Engineer: The target is glutamyl-tRNA amidotransferase from the Parcubacteria group: MALYDTIRQDMTNALKQKDEFRLGVLRMLVAALQNQEIEKHAKLVKSGKEPEPLNDEEVMAVIDRETKKRKEVAMGYEQAGRPDASSQEFAEAKILQMYLPERMHGDELRFAVKALYESVPETDRLQFGKVMQKISENLRGKADMSEVSVVLRELMQAR

The starting nanobody, numbered sequentially like the target, is: QVQLVESGGGLVQAGGSLRLSCAASGSIEGAISMGWYRQAPGKQRELVAAIVGYGLKVYADSVKGRFTISRDNAKNTVYLQMNSLKPGDTAVYYCNLEKAYGKTVPDYWGQGTQVTVSS

This is the structural model for those sequences.
Amino acid sequence: MALYDTIRQDMTNALKQKDEFRLGVLRMLVAALQNQEIEKHAKLVKSGKEPEPLNDEEVMAVIDRETKKRKEVAMGYEQAGRPDASSQEFAEAKILQMYLPERMHGDELRFAVKALYESVPETDRLQFGKVMQKISENLRGKADMSEVSVVLRELMQAR
Amino acid sequence: QVQLVESGGGLVQAGGSLRLSCAASGSIEGAISMGWYRQAPGKQRELVAAIVGYGLKVYADSVKGRFTISRDNAKNTVYLQMNSLKPGDTAVYYCNLEKAYGKTVPDYWGQGTQVTVSS
Repeated sequence: MALYDTIRQDMTNALKQKDEFRLGVLRMLVAALQNQEIEKHAKLVKSGKEPEPLNDEEVMAVIDRETKKRKEVAMGYEQAGRPDASSQEFAEAKILQMYLPERMHGDELRFAVKALYESVPETDRLQFGKVMQKISENLRGKADMSEVSVVLRELMQAR
Repeated sequence: QVQLVESGGGLVQAGGSLRLSCAASGSIEGAISMGWYRQAPGKQRELVAAIVGYGLKVYADSVKGRFTISRDNAKNTVYLQMNSLKPGDTAVYYCNLEKAYGKTVPDYWGQGTQVTVSS
């Protein structure tokens, strides 16, 4: 089942269960997805191409963006001494994160960085920027890029 | 603890295809990385392709677009589909599996399968 269909089904289930908080979050997510579809359709028509629905990767990108917004707002509320408002925003982000793959960290991240480093031609491996570009293309939205940078520097220094 | 057995190697003409299989003697669930490395005579072993975590696929630039890695958890097997083979792909291909850390990461290697691409 496509991710978008899963989200729609979960929204219907939240309505049936009278889960107003979850329903509100999922309605907002569906609205964001609909806006992204309109934008994609307009670009495809301008390029002379047939309209296409969002694929799972595009859906996950919207979810990641919406999750990030809420975490940033929550941190702002925390810094302003508004813990109740901060907690609300984190709770919304948590619901959205359930649709994303778990964020890569620890040993999984180390092996991903190692594999991506090894995938780069040896002539480019001494250039931190080129290696980081390859890694970023593969891990953006799946890992903390500051953590990735630390792991890569450690790997390159050990060599 | 885990044994890896590669199969599917052989001699093929340039432009041809081969499919390598790596069967594990135990479950591959929980593996952090599974993949393929290769070593040509006189060269260092190099990464060809890997699956990290639950689905990140990584390919060496020299094989991207020609090779596809996949896995079948029910059969405890990882595959490498190699298309548009070139003489430069000639090497012994090794299956590798790295499992989650406790305090050390044991990695497991197969004995290798020869792939020879003739011009």

Analyst: Every structure and outcome here is predicted rather than measured.

Engineer: Is the binder mutant with p.Tyr101Arg and p.Thr104Gly predicted to bind more strongly?

Analyst: No, it appears comparable, so the starting design remains the incumbent. In CDR3, Tyr101 rests against target Asp107, which arginine only grazes despite its opposite charge. Binder position 104 makes no lasting contact either way.

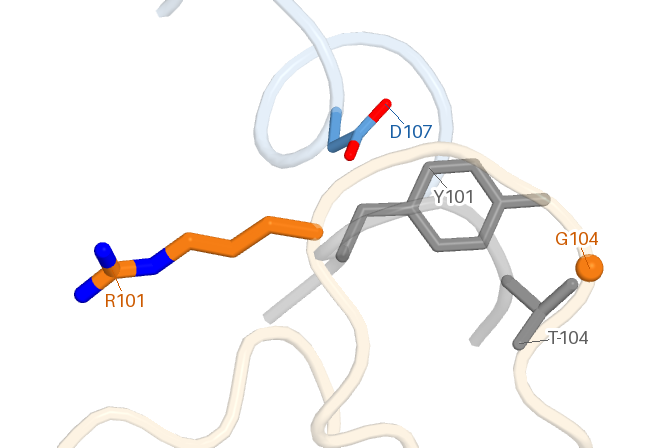
Edits p.Tyr101Arg and p.Thr104Gly with target Asp107, showing old side chains in gray, new in orange and target residues in blue. These views use one predicted model apiece and draw its polar contacts as dashes; the text follows the consensus of the predictions, so the two can differ.

Engineer: Is p.Val52Arg expected to keep, gain or lose binding?

Analyst: It is likely to lose binding. Val52 in CDR2 sits against target Glu108, Phe111 and Ala112. The mutant cannot be placed reliably, so I can only infer that a long, charged side chain suits this largely nonpolar spot poorly.

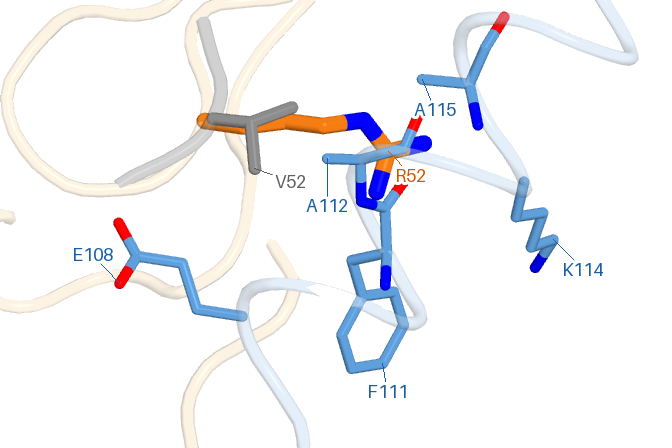
Edit p.Val52Arg, overlaid on the earlier pose, with target Glu108, Phe111 and Ala112.

Engineer: If I introduce p.Val58Leu, does binding go down?

Analyst: Yes, predicted binding drops. Val58 in CDR2 meets Ala115 and Leu116 on a target helix, and the mutant has no dependable pose. Leucine is also hydrophobic, so its extra length or different branching may be the problem.

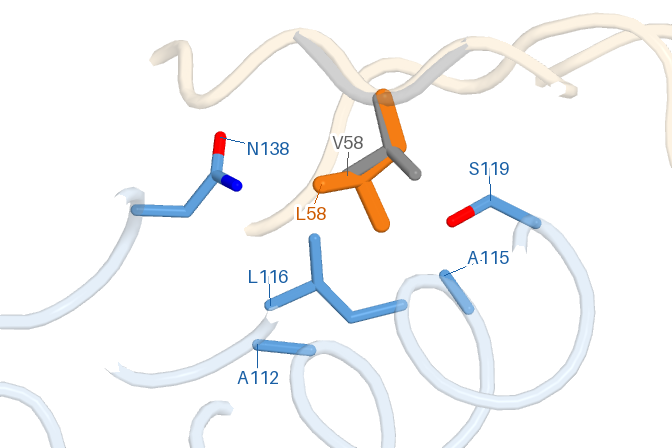
Edit p.Val58Leu, overlaid on the earlier pose, with target Ala115 and Leu116.

Engineer: Would swapping the incumbent for the mutant with p.Tyr59Ser and p.Tyr101Glu improve our hit?

Analyst: No, it is predicted to be a lateral change. CDR2 position 59 skims target Ser119 and Lys134 with either residue. Binder Glu101 gives up the contact with target Asp107, suggesting that the tyrosine there contributes little.

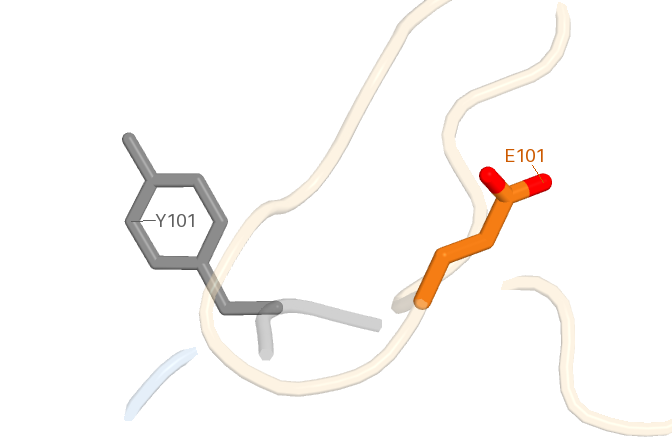
Edit p.Tyr101Glu, with no target residue close enough to draw.

Engineer: Is p.Val52Tyr with p.Tyr59Ser enhancing, neutral or detrimental for affinity?

Analyst: Detrimental, by prediction. The mutant's placement is uncertain, leaving its contacts unknown. Tyrosine may crowd target Glu108, Phe111 and Ala112 where valine fits, though neither edit is isolated here.

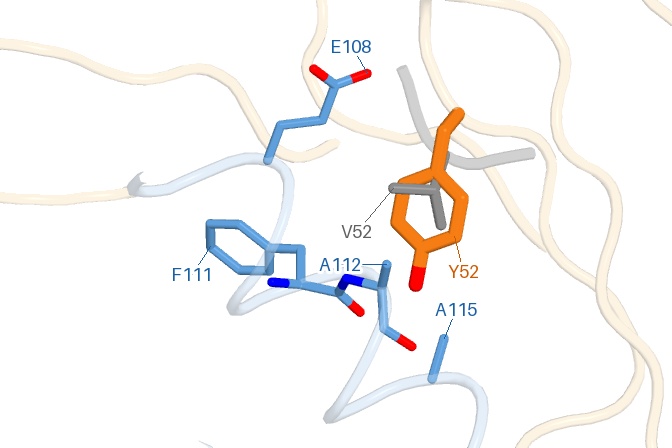
Edit p.Val52Tyr, overlaid on the earlier pose, with target Glu108, Phe111 and Ala112.

Engineer: Rank p.Val58Phe with p.Glu98Asp against the incumbent: which binds more strongly?

Analyst: The incumbent is predicted to. Its CDR3 Glu98 touches target Phe111 and forms a salt bridge with target Lys114. Aspartate has less reach, and phenylalanine adds bulk beside target Ala115 and Leu116. Either could hurt, but there is no trustworthy pose to consult.

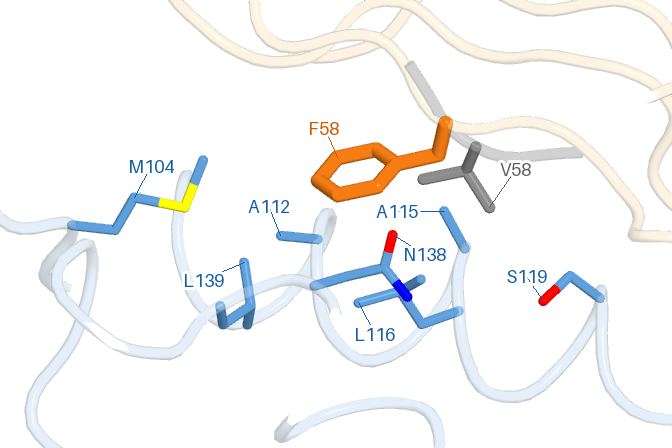
Edit p.Val58Phe with target Ala115, Leu116 and their neighbours.

Engineer: Is the p.Leu56Val mutant predicted to bind more strongly?

Analyst: No, it appears to bind more weakly. Leu56 in CDR2 reaches target Met104 and Ala112. Valine may fit that nonpolar surface less well, although the mutant's contacts are unresolved.

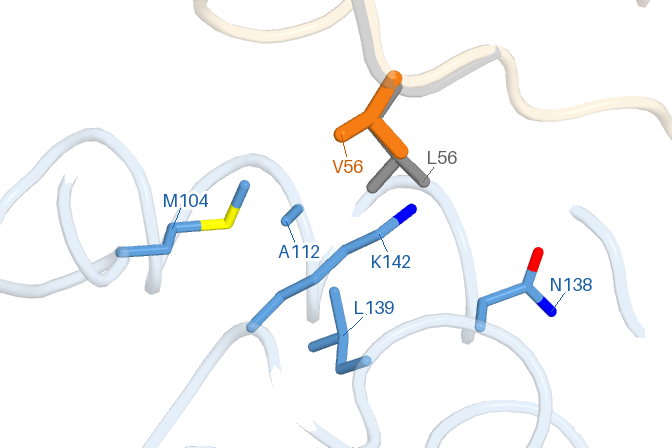
Edit p.Leu56Val, overlaid on the earlier pose, with target Met104 and Ala112.

Engineer: Should I expect p.Gly53Met to keep, gain or lose binding?

Analyst: Expect it to lose binding. Gly53 in CDR2 only brushes target Glu108. With methionine no convincing pose emerges, perhaps because a long, flexible side chain is hard to accommodate there.

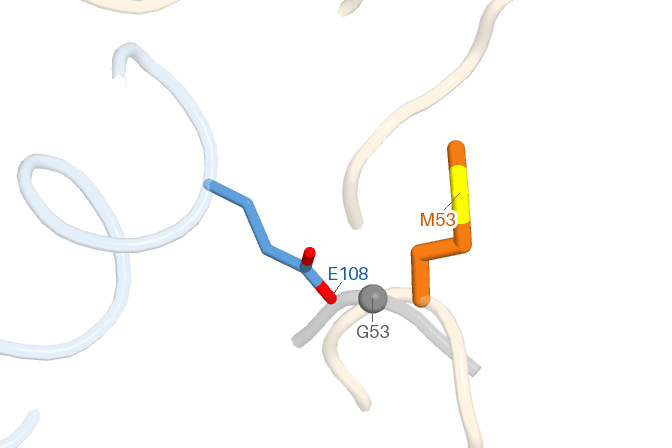
Edit p.Gly53Met, overlaid on the earlier pose, with target Glu108.

Engineer: If I introduce p.Ile32Leu, does binding go down?

Analyst: No, predicted binding rises sharply, and this becomes the incumbent. In CDR1, Leu32 keeps isoleucine's contacts with target Asp107 and Phe111 and adds Glu108. Binder Tyr54 now meets target Met104 and Glu108, while binder Leu56 leaves Met104. Moving the side chain's branch point seems to let both loops settle better.

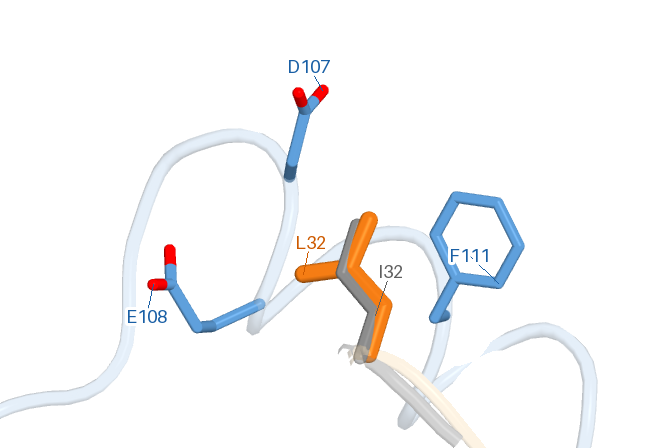
Edit p.Ile32Leu with target Asp107, Glu108 and Phe111, the old binder overlaid on the new pose.

Engineer: Would adding p.Glu98Asn and p.Val105Ile improve our hit?

Analyst: Yes, it is a predicted improvement, and both CDR3 edits carry forward. Asn98 still touches target Phe111 but loses the salt bridge to Lys114. The larger Ile105 keeps target Phe111 and adds Asp107.

The pose also shifts. Binder Ser33 gains target Phe111, and binder Leu56 gains target Met104 and Ala112, while binder Leu32 and Tyr54 lose their recently added contacts. Neither edit can take the credit alone.

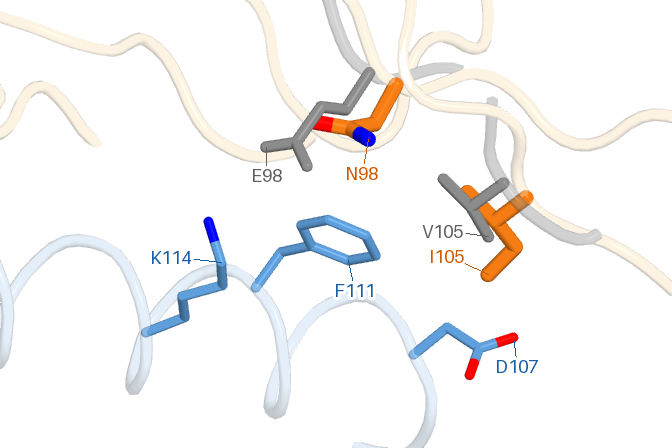
Edits p.Val105Ile and p.Glu98Asn with target Asp107, Phe111 and Lys114.

Engineer: Classify p.Ser33Gln: enhancing, neutral or detrimental?

Analyst: Neutral for predicted affinity, so serine stays. Both residues at this CDR1 position lie against target Phe111. Binder Leu32 regains target Glu108 without evident benefit.

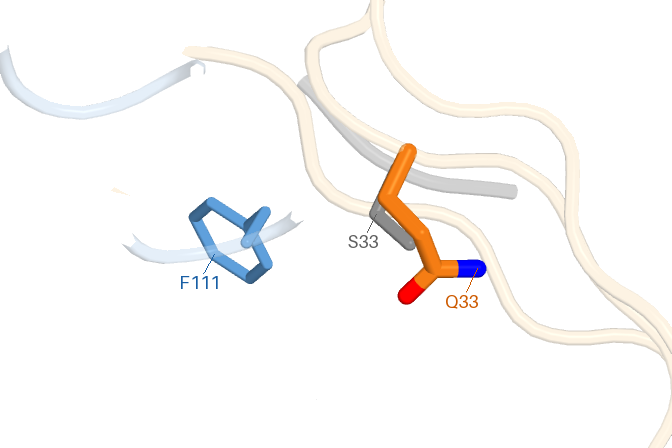
Edit p.Ser33Gln with target Phe111.

Engineer: Rank p.Gly53Pro with p.Ala100Lys against the incumbent.

Analyst: The mutant is predicted to bind more strongly and becomes the incumbent. Pro53 presses against target Glu108, which glycine only brushes. In CDR3, Lys100 forms a salt bridge with target Asp107, where alanine has no stable contact.

Binder Tyr54 returns to target Met104 and hydrogen-bonds to Glu108, which binder Leu32 also touches again. Binder Ser33 and Val52 leave target Phe111, and binder Leu56 leaves target Met104. Loop stiffening by proline and charge pairing by lysine could each help, but their effects are not separated.

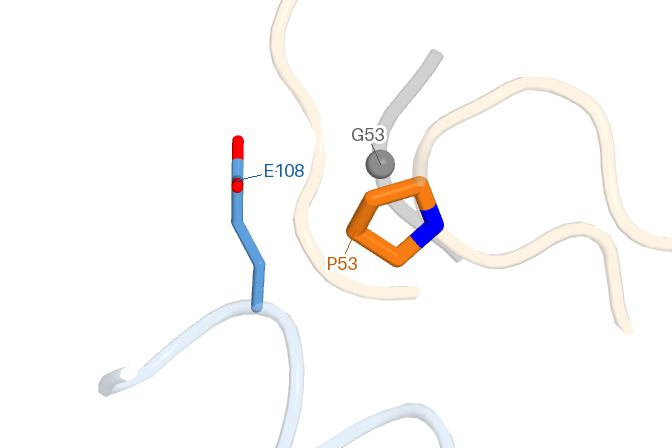
Edit p.Gly53Pro with target Glu108.

Engineer: Is the p.Leu56Phe mutant predicted to bind more strongly?

Analyst: No, it appears far weaker. Binder Leu56 now only skims target Asn138, Leu139 and Lys142, whereas phenylalanine lies against target Met104, Leu116, Asn138 and Leu139. However, framework Asp61 loses its backbone hydrogen bond with target Ser119 and its contact with Pro121. The ring may gain local packing by levering the framework away.

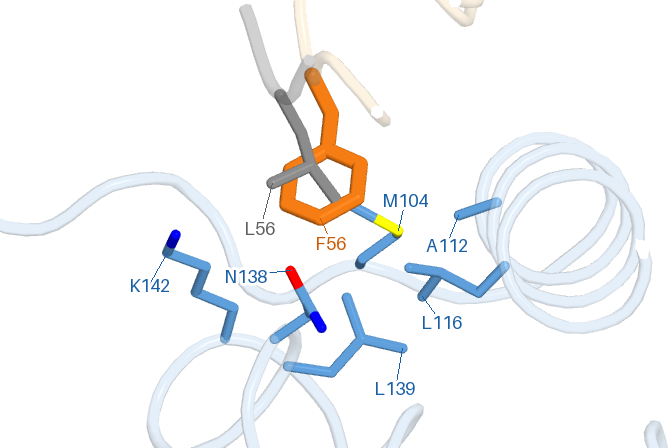
Edit p.Leu56Phe with target Met104, Leu116, Asn138 and Leu139.

Engineer: Is p.Val58Tyr with p.Tyr59Ser expected to keep, gain or lose binding?

Analyst: It is likely to lose a great deal. Tyr58 keeps target Leu116 but trades Ala115 for Asn138, and Ser59 grazes only target Ser119. Binder Asp61 again loses its hold on target Ser119 and Pro121, and binder Lys64 approaches the like-charged target Lys134.

New contacts from binder Ser33 to target Phe111 and binder Leu56 to target Lys142 do not compensate. Bulk at position 58 is a plausible cause, though it is not isolated.

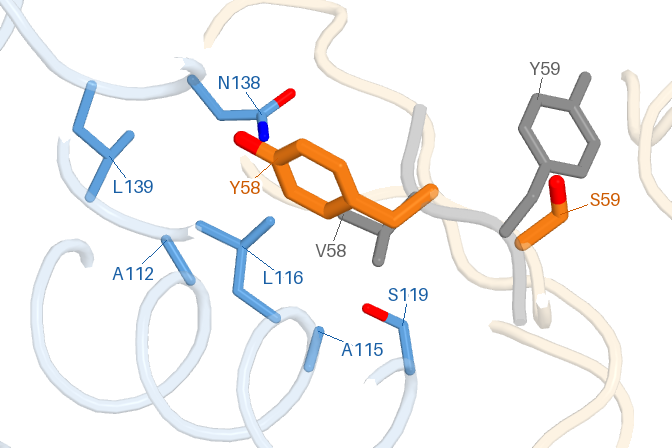
Edits p.Val58Tyr and p.Tyr59Ser with target Ala115, Leu116, Ser119 and Asn138.

Engineer: If I introduce p.Val52Trp and p.Val58Asn, does binding go down?

Analyst: Yes, predicted binding drops steeply. The incumbent's two valines cover target Ala112, Ala115 and Leu116, and the mutant finds no reliable placement. Tryptophan may be too large for this nonpolar strip, and asparagine too polar.

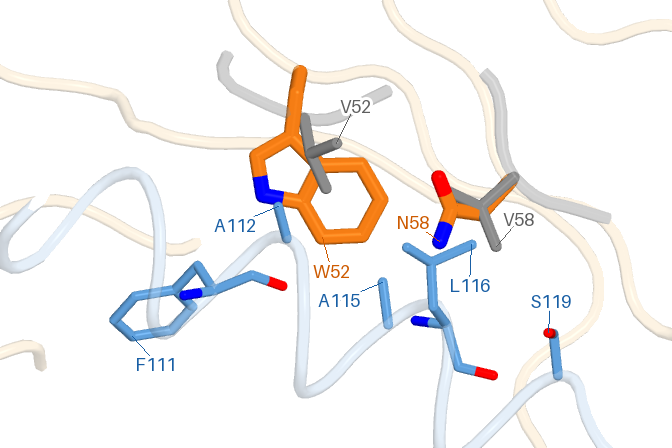
Edits p.Val58Asn and p.Val52Trp, overlaid on the earlier pose, with target Ala112, Ala115 and Leu116.

Engineer: Would swapping the incumbent for the p.Tyr59Asp mutant improve our hit?

Analyst: No, the prediction is a lateral change. Like tyrosine, aspartate only skims target Ser119 and Lys134, forming no salt bridge with the lysine.

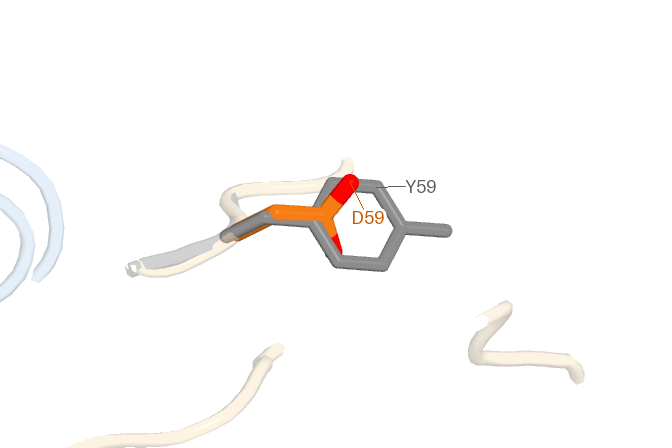
Edit p.Tyr59Asp, with no target residue close enough to draw.

Engineer: Is p.Gly102Arg enhancing, neutral or detrimental?

Analyst: Neutral for predicted affinity, so the incumbent stays. Neither residue at this CDR3 position engages the target consistently.

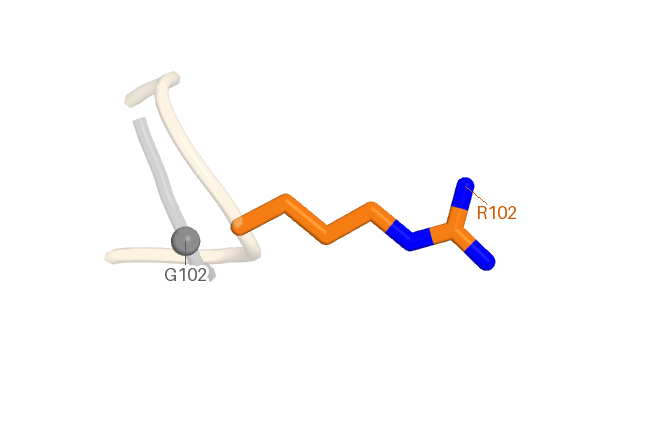
Edit p.Gly102Arg, with no target residue close enough to draw.

Engineer: Which design is best overall?

Analyst: The one carrying p.Ile32Leu, p.Gly53Pro, p.Glu98Asn, p.Ala100Lys and p.Val105Ile. Its interface is confidently modelled, and it is predicted to bind far better than the start. Its sequence is: QVQLVESGGGLVQAGGSLRLSCAASGSIEGALSMGWYRQAPGKQRELVAAIVPYGLKVYADSVKGRFTISRDNAKNTVYLQMNSLKPGDTAVYYCNLNKKYGKTIPDYWGQGTQVTVSS

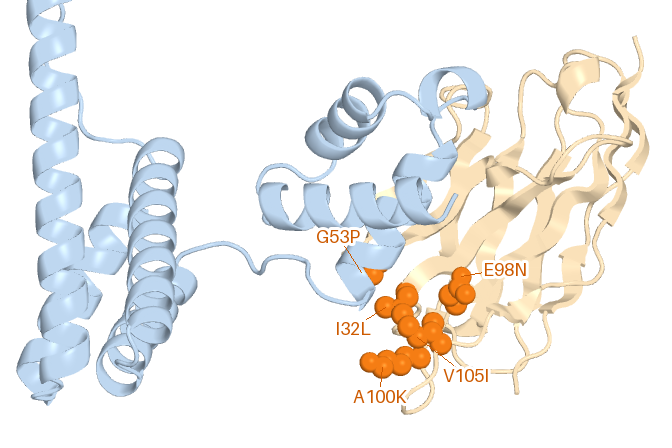
The final complex, with the target pale blue, the binder pale orange and side chains that differ from the start as orange spheres.

Engineer: What does this target want from a binder?

Analyst: The predictions favor closely fitted side chains along the target helix bearing Phe111. Binder Leu32, Asn98 and Ile105 surround that ring, and leucine is the one gain traced to a single edit. Compact valines at binder positions 52 and 58 suit target Ala112, Ala115 and Leu116. At the helix's acidic end, target Asp107 pairs with a positive binder Lys100, while target Glu108 takes packing from binder Pro53 and a hydrogen bond from binder Tyr54.

They also favor preserving the framework's contacts: Tyr37 hydrogen-bonds to target Glu118, Leu47 covers target Ala115, Glu118 and Ser119, and Asp61 holds target Ser119, Pro121 and Lys134.

In the binder, they disfavor enlarging either of those valines, replacing Leu56 with valine or phenylalanine, and putting methionine at 53. The edits at 33, 59, 101, 102 and 104 offer no predicted gain. Extra local contacts look like a poor trade when they cost binder Asp61 its backbone hydrogen bond.